# Side-chain preferences of a nanobody against a Hymenobacter STAS/SEC14 protein

The target is a STAS/SEC14 domain-containing protein from Hymenobacter, possibly just one domain of it: MIYHSPEHNYLLAEWRGHHDSESARLGCQRLLQEVYKTGSKRLLNDSSEVFGEWKELAAWIGATFIPQLQQAGIEAIAWVNAMDWPARSCVASSVHHTPHPVVTIFDFDQLEEARHWLQAGS

The starting binder is a nanobody, numbered sequentially rather than by an antibody scheme: EVQLVESGGGLVQPGGSLTLSCAASGFTISDYNMAWYRQAPGKKRELVAFIFIDGRTVYMDSVKGRFTISRDNAKNSVYLQMNSLRAEDTAVYYCAAYNRATKSFSWGQGTLVTVSS

This is the structural model for those sequences.
Amino acid sequence: MIYHSPEHNYLLAEWRGHHDSESARLGCQRLLQEVYKTGSKRLLNDSSEVFGEWKELAAWIGATFIPQLQQAGIEAIAWVNAMDWPARSCVASSVHHTPHPVVTIFDFDQLEEARHWLQAGS
Amino acid sequence: EVQLVESGGGLVQPGGSLTLSCAASGFTISDYNMAWYRQAPGKKRELVAFIFIDGRTVYMDSVKGRFTISRDNAKNSVYLQMNSLRAEDTAVYYCAAYNRATKSFSWGQGTLVTVSS
Repeated sequence: MIYHSPEHNYLLAEWRGHHDSESARLGCQRLLQEVYKTGSKRLLNDSSEVFGEWKELAAWIGATFIPQLQQAGIEAIAWVNAMDWPARSCVASSVHHTPHPVVTIFDFDQLEEARHWLQAGS
Repeated sequence: EVQLVESGGGLVQPGGSLTLSCAASGFTISDYNMAWYRQAPGKKRELVAFIFIDGRTVYMDSVKGRFTISRDNAKNSVYLQMNSLRAEDTAVYYCAAYNRATKSFSWGQGTLVTVSS
């Protein structure tokens, strides 16, 4: 689910359930389209309830997808980490492969801290 | 000394029920996010159920509607009620407490649940 907050000028992406490389890639494509559509500069990426392991996609997310978001205008990403252990290692891998720092990691119970952090940049 | 001690595991037939208990000592569970994880032979440890300080719960899809996590702060204990058990629920079940300062889990020793006819 993707939500746009015009009042605070950010997108919220909520990821839930089990993901594999195909479903996650499709979700990434939808997110990029919403960034272009809304012109949002800040992303709250909530992966707290994501399950599963997507190791191959994790590197692509860091090395390719996050740069695509930056090219589309994203200046800050708050990434709320997963509770499921395999998904947590994939999040770490994605961030490790990101060539320029744009991502700040918050843990699964820090969604409101992440939201506040994004809003303070406005 | 922080300790988590699970109990209530055992052998049960498919369709049966089991209640797991986790007694905490050395800290007060009301200040912690608590969880049950499980690990089946040859598989990675996976989240089963999570209960936040404020009482909100999260379940993996395959146990939703069958398992219930709860806490009893007065007894400093966490429970997992498991109903309609299936063979795929066979695993060692671990109680966990999430430490926000260290961003890490404290684990119990685990309790074995075997679902077999």

The site consists largely of target loops, with hydrophobic Phe51, Met83, Trp85 and Phe108 lying among charged residues such as Glu53, Arg88, Asp107 and Asp109. The nanobody meets it with its framework and all three binding loops (CDRs). All structures and changes in binding described here come from computation, not measurement.

1. Leucine in place of Phe52, alanine in place of Val58 and tyrosine in place of Phe105 together decrease predicted affinity. Originally, both CDR2 residues rest against target Met83, and both phenylalanines against target Phe108. The variant cannot be placed reliably, and the starting nanobody remains the working design.

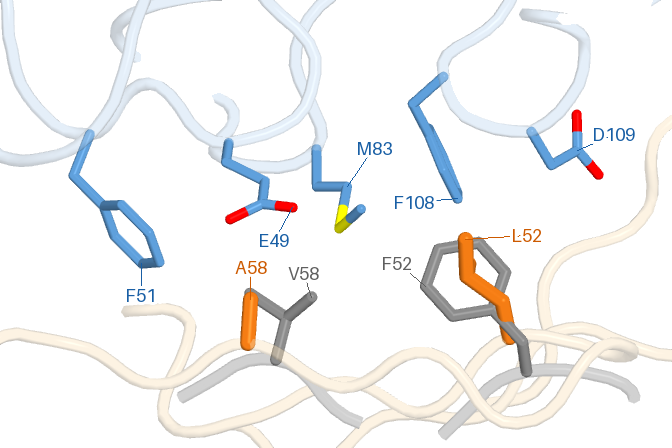
Leucine in place of Phe52 and alanine in place of Val58, with old side chains gray, new ones orange and target residues, including Met83 and Phe108, blue. These views use one predicted model apiece and draw its polar contacts as dashes; only those that persist from model to model count as bonds in the text.

2. Histidine in place of Lys103 leaves predicted affinity essentially unchanged and is not kept. This CDR3 lysine only grazes target Arg88 and Asp107, while histidine leans on target Gln110, apparently an even trade.

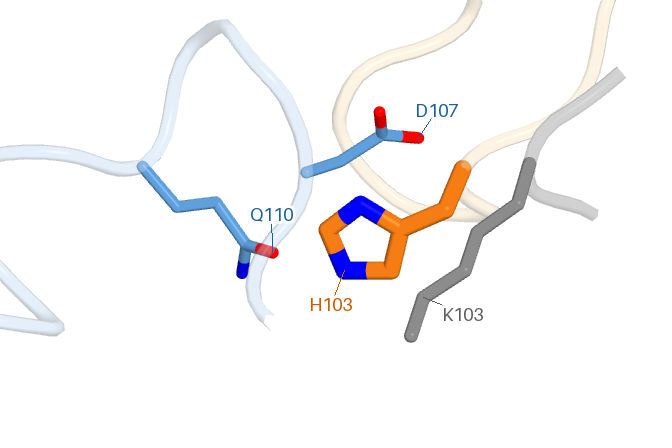
Histidine in place of Lys103, with target Asp107 and Gln110.

3. A variant with leucine in place of Asn33, alanine in place of Tyr98 and tyrosine in place of Arg100 underperforms in silico. Its binding mode is uncertain, but the replacements cannot reproduce the hydrogen bonds from Asn33 and Tyr98 to target Asp109 and Asp107, respectively, or Arg100's salt bridges to target Asp109 and Glu113.

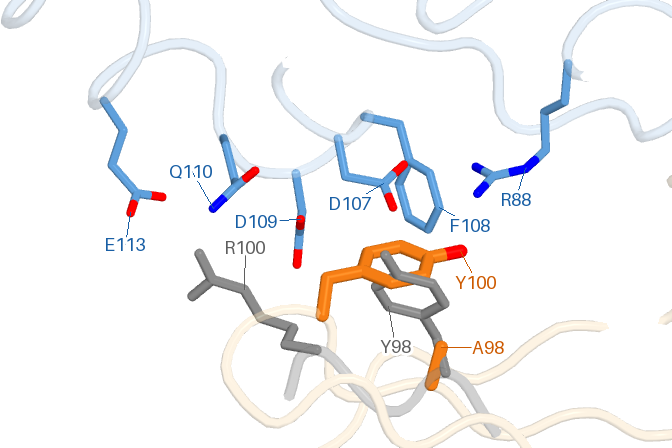
Tyrosine in place of Arg100 and alanine in place of Tyr98, overlaid on the earlier pose near target Asp107, Asp109 and Glu113.

4. Histidine in place of Asn33 brings a predicted gain and enters the working design. This CDR1 position keeps its hydrogen bond to target Asp109 and now also packs against that residue and Phe108. The ring probably helps by adding surface without sacrificing the polar contact.

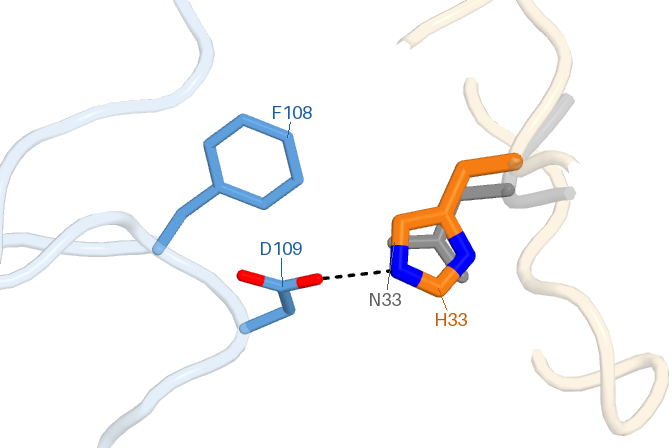
Histidine in place of Asn33, with target Phe108 and Asp109.

5. With phenylalanine in place of Ile29, predicted affinity decreases. Neither CDR1 side chain touches the target consistently, so contacts do not explain the result.

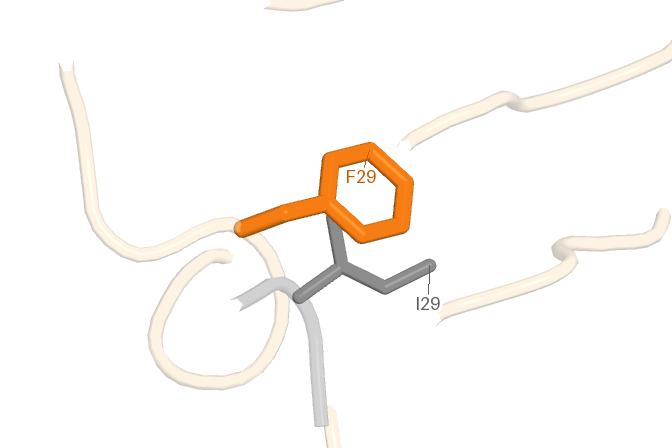
Phenylalanine in place of Ile29, with no target residue nearby.

6. Tyrosine in place of Val58, lysine in place of Tyr98 and leucine in place of Lys103 cause a large predicted loss. No dependable complex emerges. Removing the Tyr98 ring from target Phe108, or crowding target Met83 at binder position 58, could each contribute.

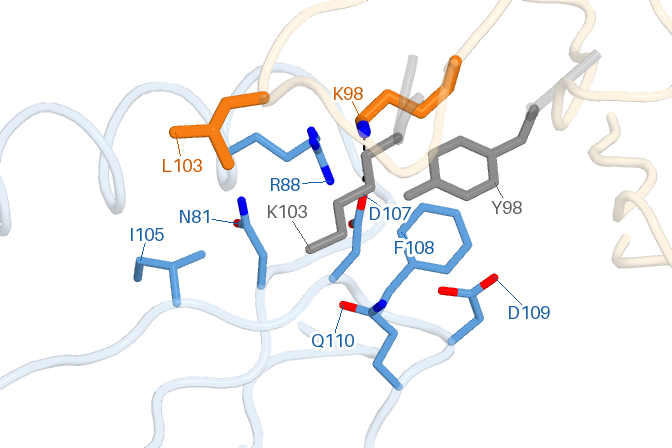
Lysine in place of Tyr98 and leucine in place of Lys103, near target Arg88, Asp107 and Phe108.

7. Tyrosine in place of His33, aspartate in place of Asn99 and tyrosine in place of Phe105 increase predicted affinity, and all are carried forward. Tyr33 preserves the histidine's contacts, and position 99 still has no steady partner. In CDR3, Tyr105 stays against target Trp85 and trades packing on Arg88 and Phe108 for a hydrogen bond to the Met83 backbone. Framework Tyr37 switches from that backbone to target Asp84 and Trp85. The added hydroxyl at 105 may help, but no mutation can be credited alone.

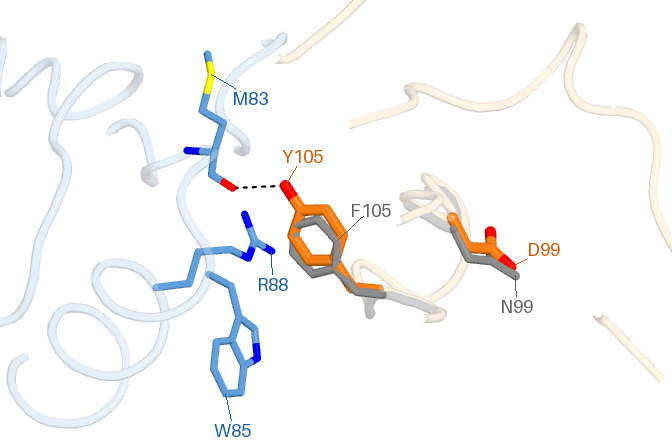
Tyrosine in place of Phe105 and aspartate in place of Asn99, with the old binder overlaid on the new pose and target Met83, Trp85 and Arg88 shown.

8. Asparagine in place of Tyr98 sharply decreases predicted affinity. The CDR3 tyrosine hydrogen-bonds to target Arg88 and Asp107 and lies against Arg88 and Phe108. Asparagine keeps only the Phe108 contact, suggesting that polarity is insufficient without the ring's reach.

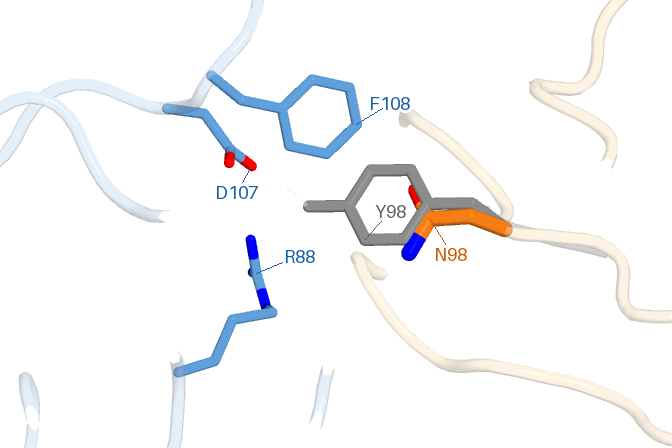
Asparagine in place of Tyr98, with target Arg88, Asp107 and Phe108.

9. With valine in place of Tyr59, the variant outperforms in silico and becomes the working design. The CDR2 tyrosine only brushes target Phe51, valine makes no lasting contact, and framework Leu47 loses its packing on target Met83. These changes leave the gain unexplained.

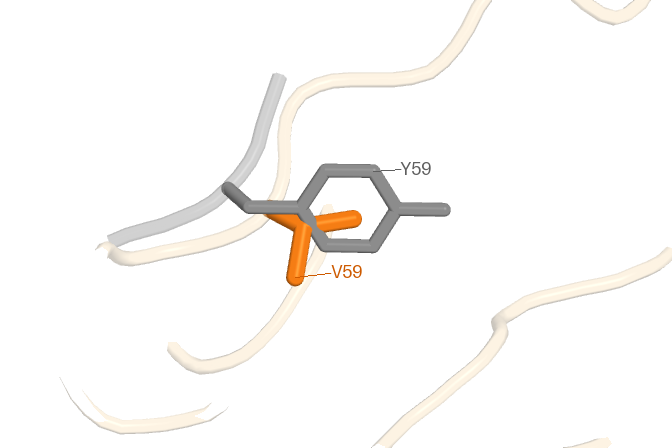
Valine in place of Tyr59, with no target residue nearby.

10. Leucine in place of Val58, tryptophan in place of Tyr98 and asparagine in place of Tyr105 produce a large predicted loss. The variant's orientation is unresolved. Tryptophan lacks the hydroxyl suited to target Arg88 and Asp107, and asparagine has no ring to offer target Trp85, though neither effect is isolated.

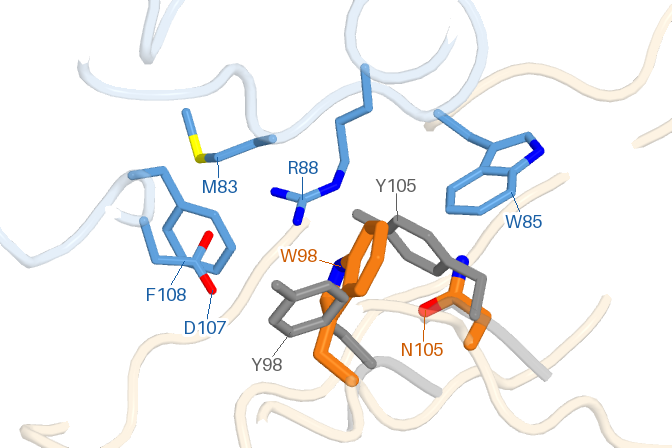
Tryptophan in place of Tyr98 and asparagine in place of Tyr105, near target Trp85, Arg88 and Asp107.

11. Combining asparagine in place of Tyr32, histidine in place of Tyr33 and methionine in place of Phe52 greatly decreases predicted affinity. No convincing pose remains. Tyr33 and Phe52 both meet target Phe108 in the working design, so altering both may disturb that patch. Tyr32 has no steady contact but could support CDR1.

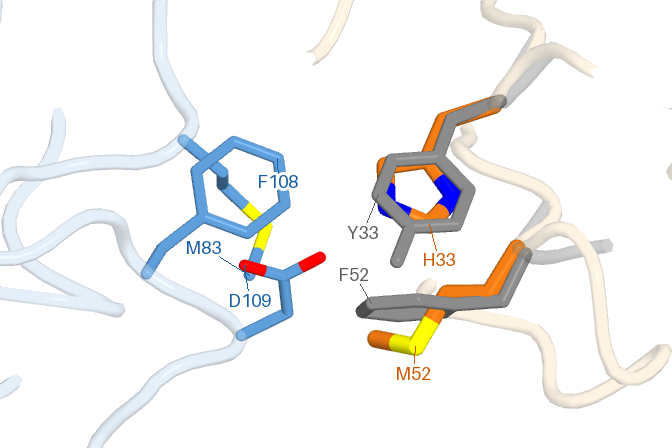
Methionine in place of Phe52 and histidine in place of Tyr33, overlaid on the earlier pose with target Met83, Phe108 and Asp109.

12. Alanine in place of Val58, on its own, gives a large predicted loss. Valine nestles against target Phe51 and Met83, whereas the variant cannot be positioned with confidence. A methyl group is probably too small here. Larger residues also fare poorly, though only in combinations (variants 6 and 10), hinting at a close fit.

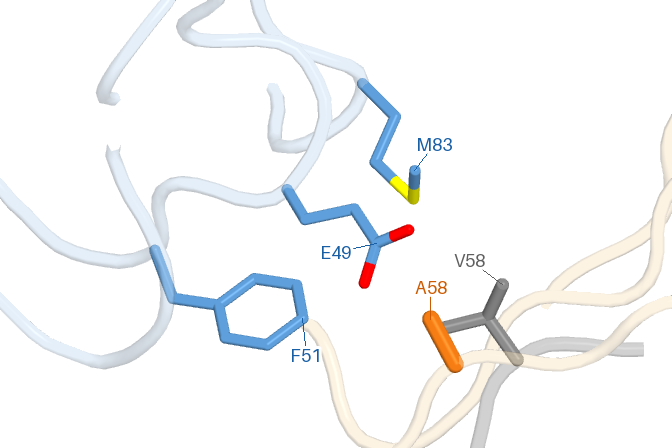
Alanine in place of Val58, with target Glu49, Phe51 and Met83.

13. Isoleucine in place of Phe50 underperforms by a wide margin in silico. The CDR2 ring spans target Met83 and Phe108, but isoleucine reaches only Met83. Binder Phe52 also loses target Phe108, and binder Val58 loses target Met83, so Phe50 seems to organize the surrounding hydrophobic cluster.

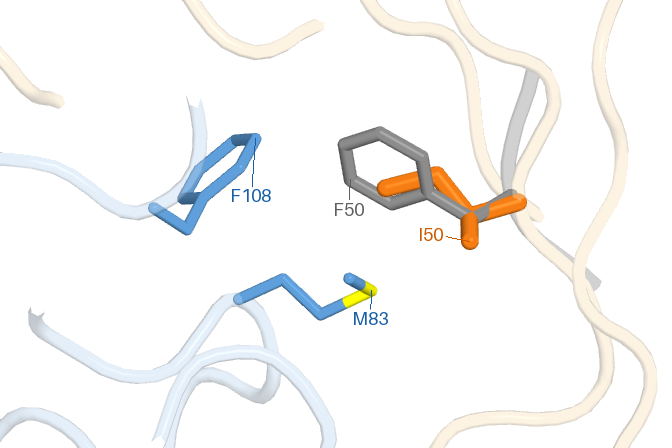
Isoleucine in place of Phe50, with target Met83 and Phe108.

14. With isoleucine in place of Phe50, tryptophan in place of Phe52 and glutamate in place of Lys103, predicted affinity decreases steeply. Ile50 scarcely reaches target Met83, and Trp52 covers target Phe108 and Asp109 but not Met83. Glu103 forfeits the salt bridge to target Asp107 and backbone hydrogen bond to target Arg88 that lysine now makes in the working design.

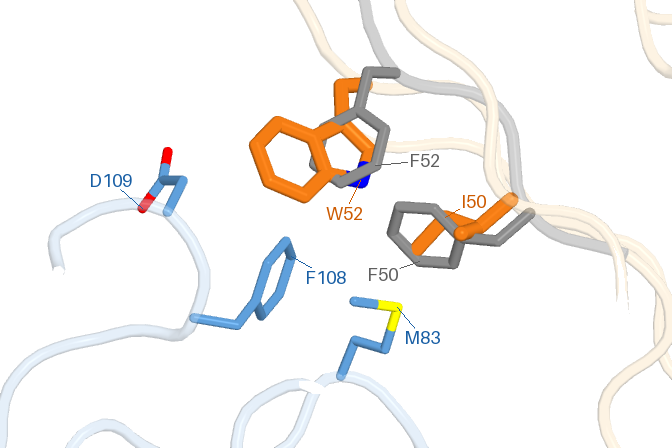
Tryptophan in place of Phe52 and isoleucine in place of Phe50, with target Met83, Phe108 and Asp109.

15. Histidine in place of Tyr33, methionine in place of Phe52 and tyrosine in place of Val59 yield a predicted loss. His33 retains the tyrosine's contacts, while Met52 keeps target Phe108 but gives up Met83. Thinner packing and the reversal of variant 9 may both matter, although Tyr59 has no steady contact.

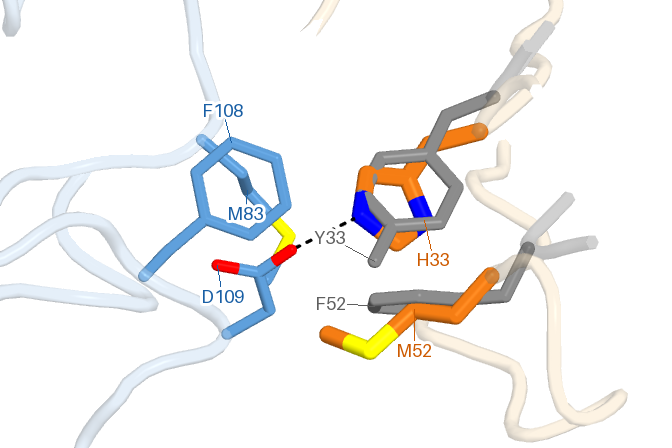
Histidine in place of Tyr33 and methionine in place of Phe52, with target Met83, Phe108 and Asp109.

16. Glutamate in place of Tyr105 greatly underperforms in silico. Tyrosine engages target Trp85 and the Met83 backbone, while the variant has no reliable placement. A flexible, charged side chain probably suits this aromatic surface poorly.

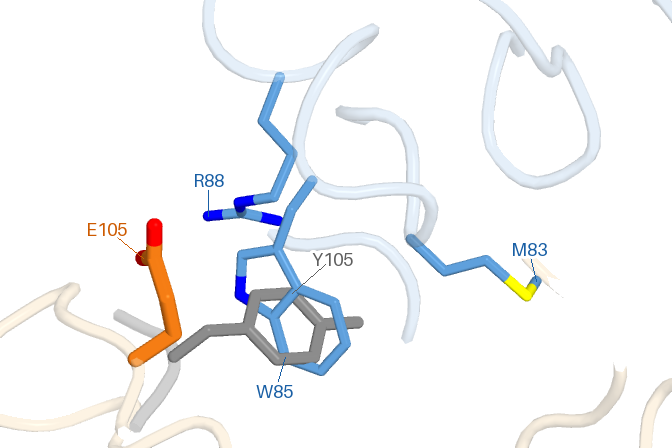
Glutamate in place of Tyr105, with target Met83, Trp85 and Arg88.

17. Threonine in place of Tyr33 leads to a large predicted loss. It merely skims target Phe108 and loses both packing and hydrogen bonding to target Asp109. Despite its hydroxyl, threonine appears too short for the bond that asparagine, histidine and tyrosine all make.

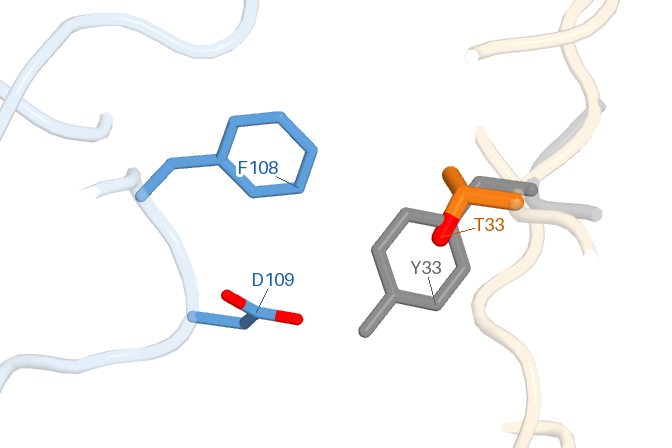
Threonine in place of Tyr33, with target Phe108 and Asp109.

The best design is variant 9, which carries Tyr33, Val59, Asp99 and Tyr105 and far outperforms the starting nanobody in silico: EVQLVESGGGLVQPGGSLTLSCAASGFTISDYYMAWYRQAPGKKRELVAFIFIDGRTVVMDSVKGRFTISRDNAKNSVYLQMNSLRAEDTAVYYCAAYDRATKSYSWGQGTLVTVSS

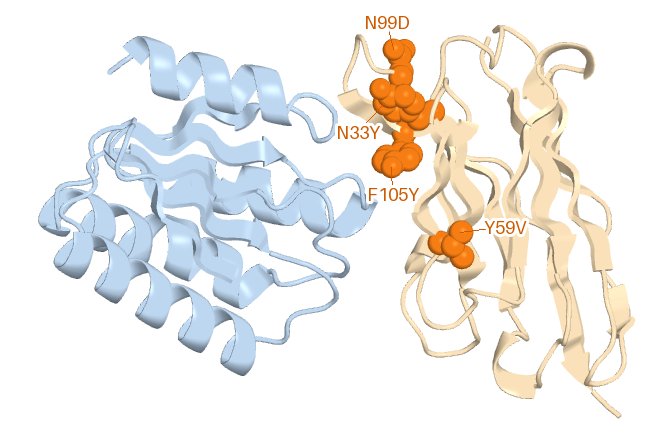
The final complex, with the target pale blue, the binder pale orange and side chains that differ from the start as orange spheres.

The predictions favor a close-fitting hydrophobic cluster over target Phe51, Met83 and Phe108, built from binder Phe50, Val58 and probably Phe52, which is never mutated alone. Around it they favor rings that also form hydrogen bonds: Tyr33 toward target Asp109, Tyr98 toward target Arg88 and Asp107, and Tyr105 against target Trp85 and the Met83 backbone. Binder Lys44, Arg100 and Lys103 supply modelled salt bridges to target Glu53, Asp109 and Asp107, respectively, though their individual worth is less clear. Valine is preferred to tyrosine at 59, for reasons the contacts do not reveal.

The predictions most clearly disfavor shrinking Val58 or replacing the rings at binder positions 33, 50, 98 and 105 with smaller, non-aromatic side chains. Phenylalanine at 29 is also disfavored, despite making no steady target contact.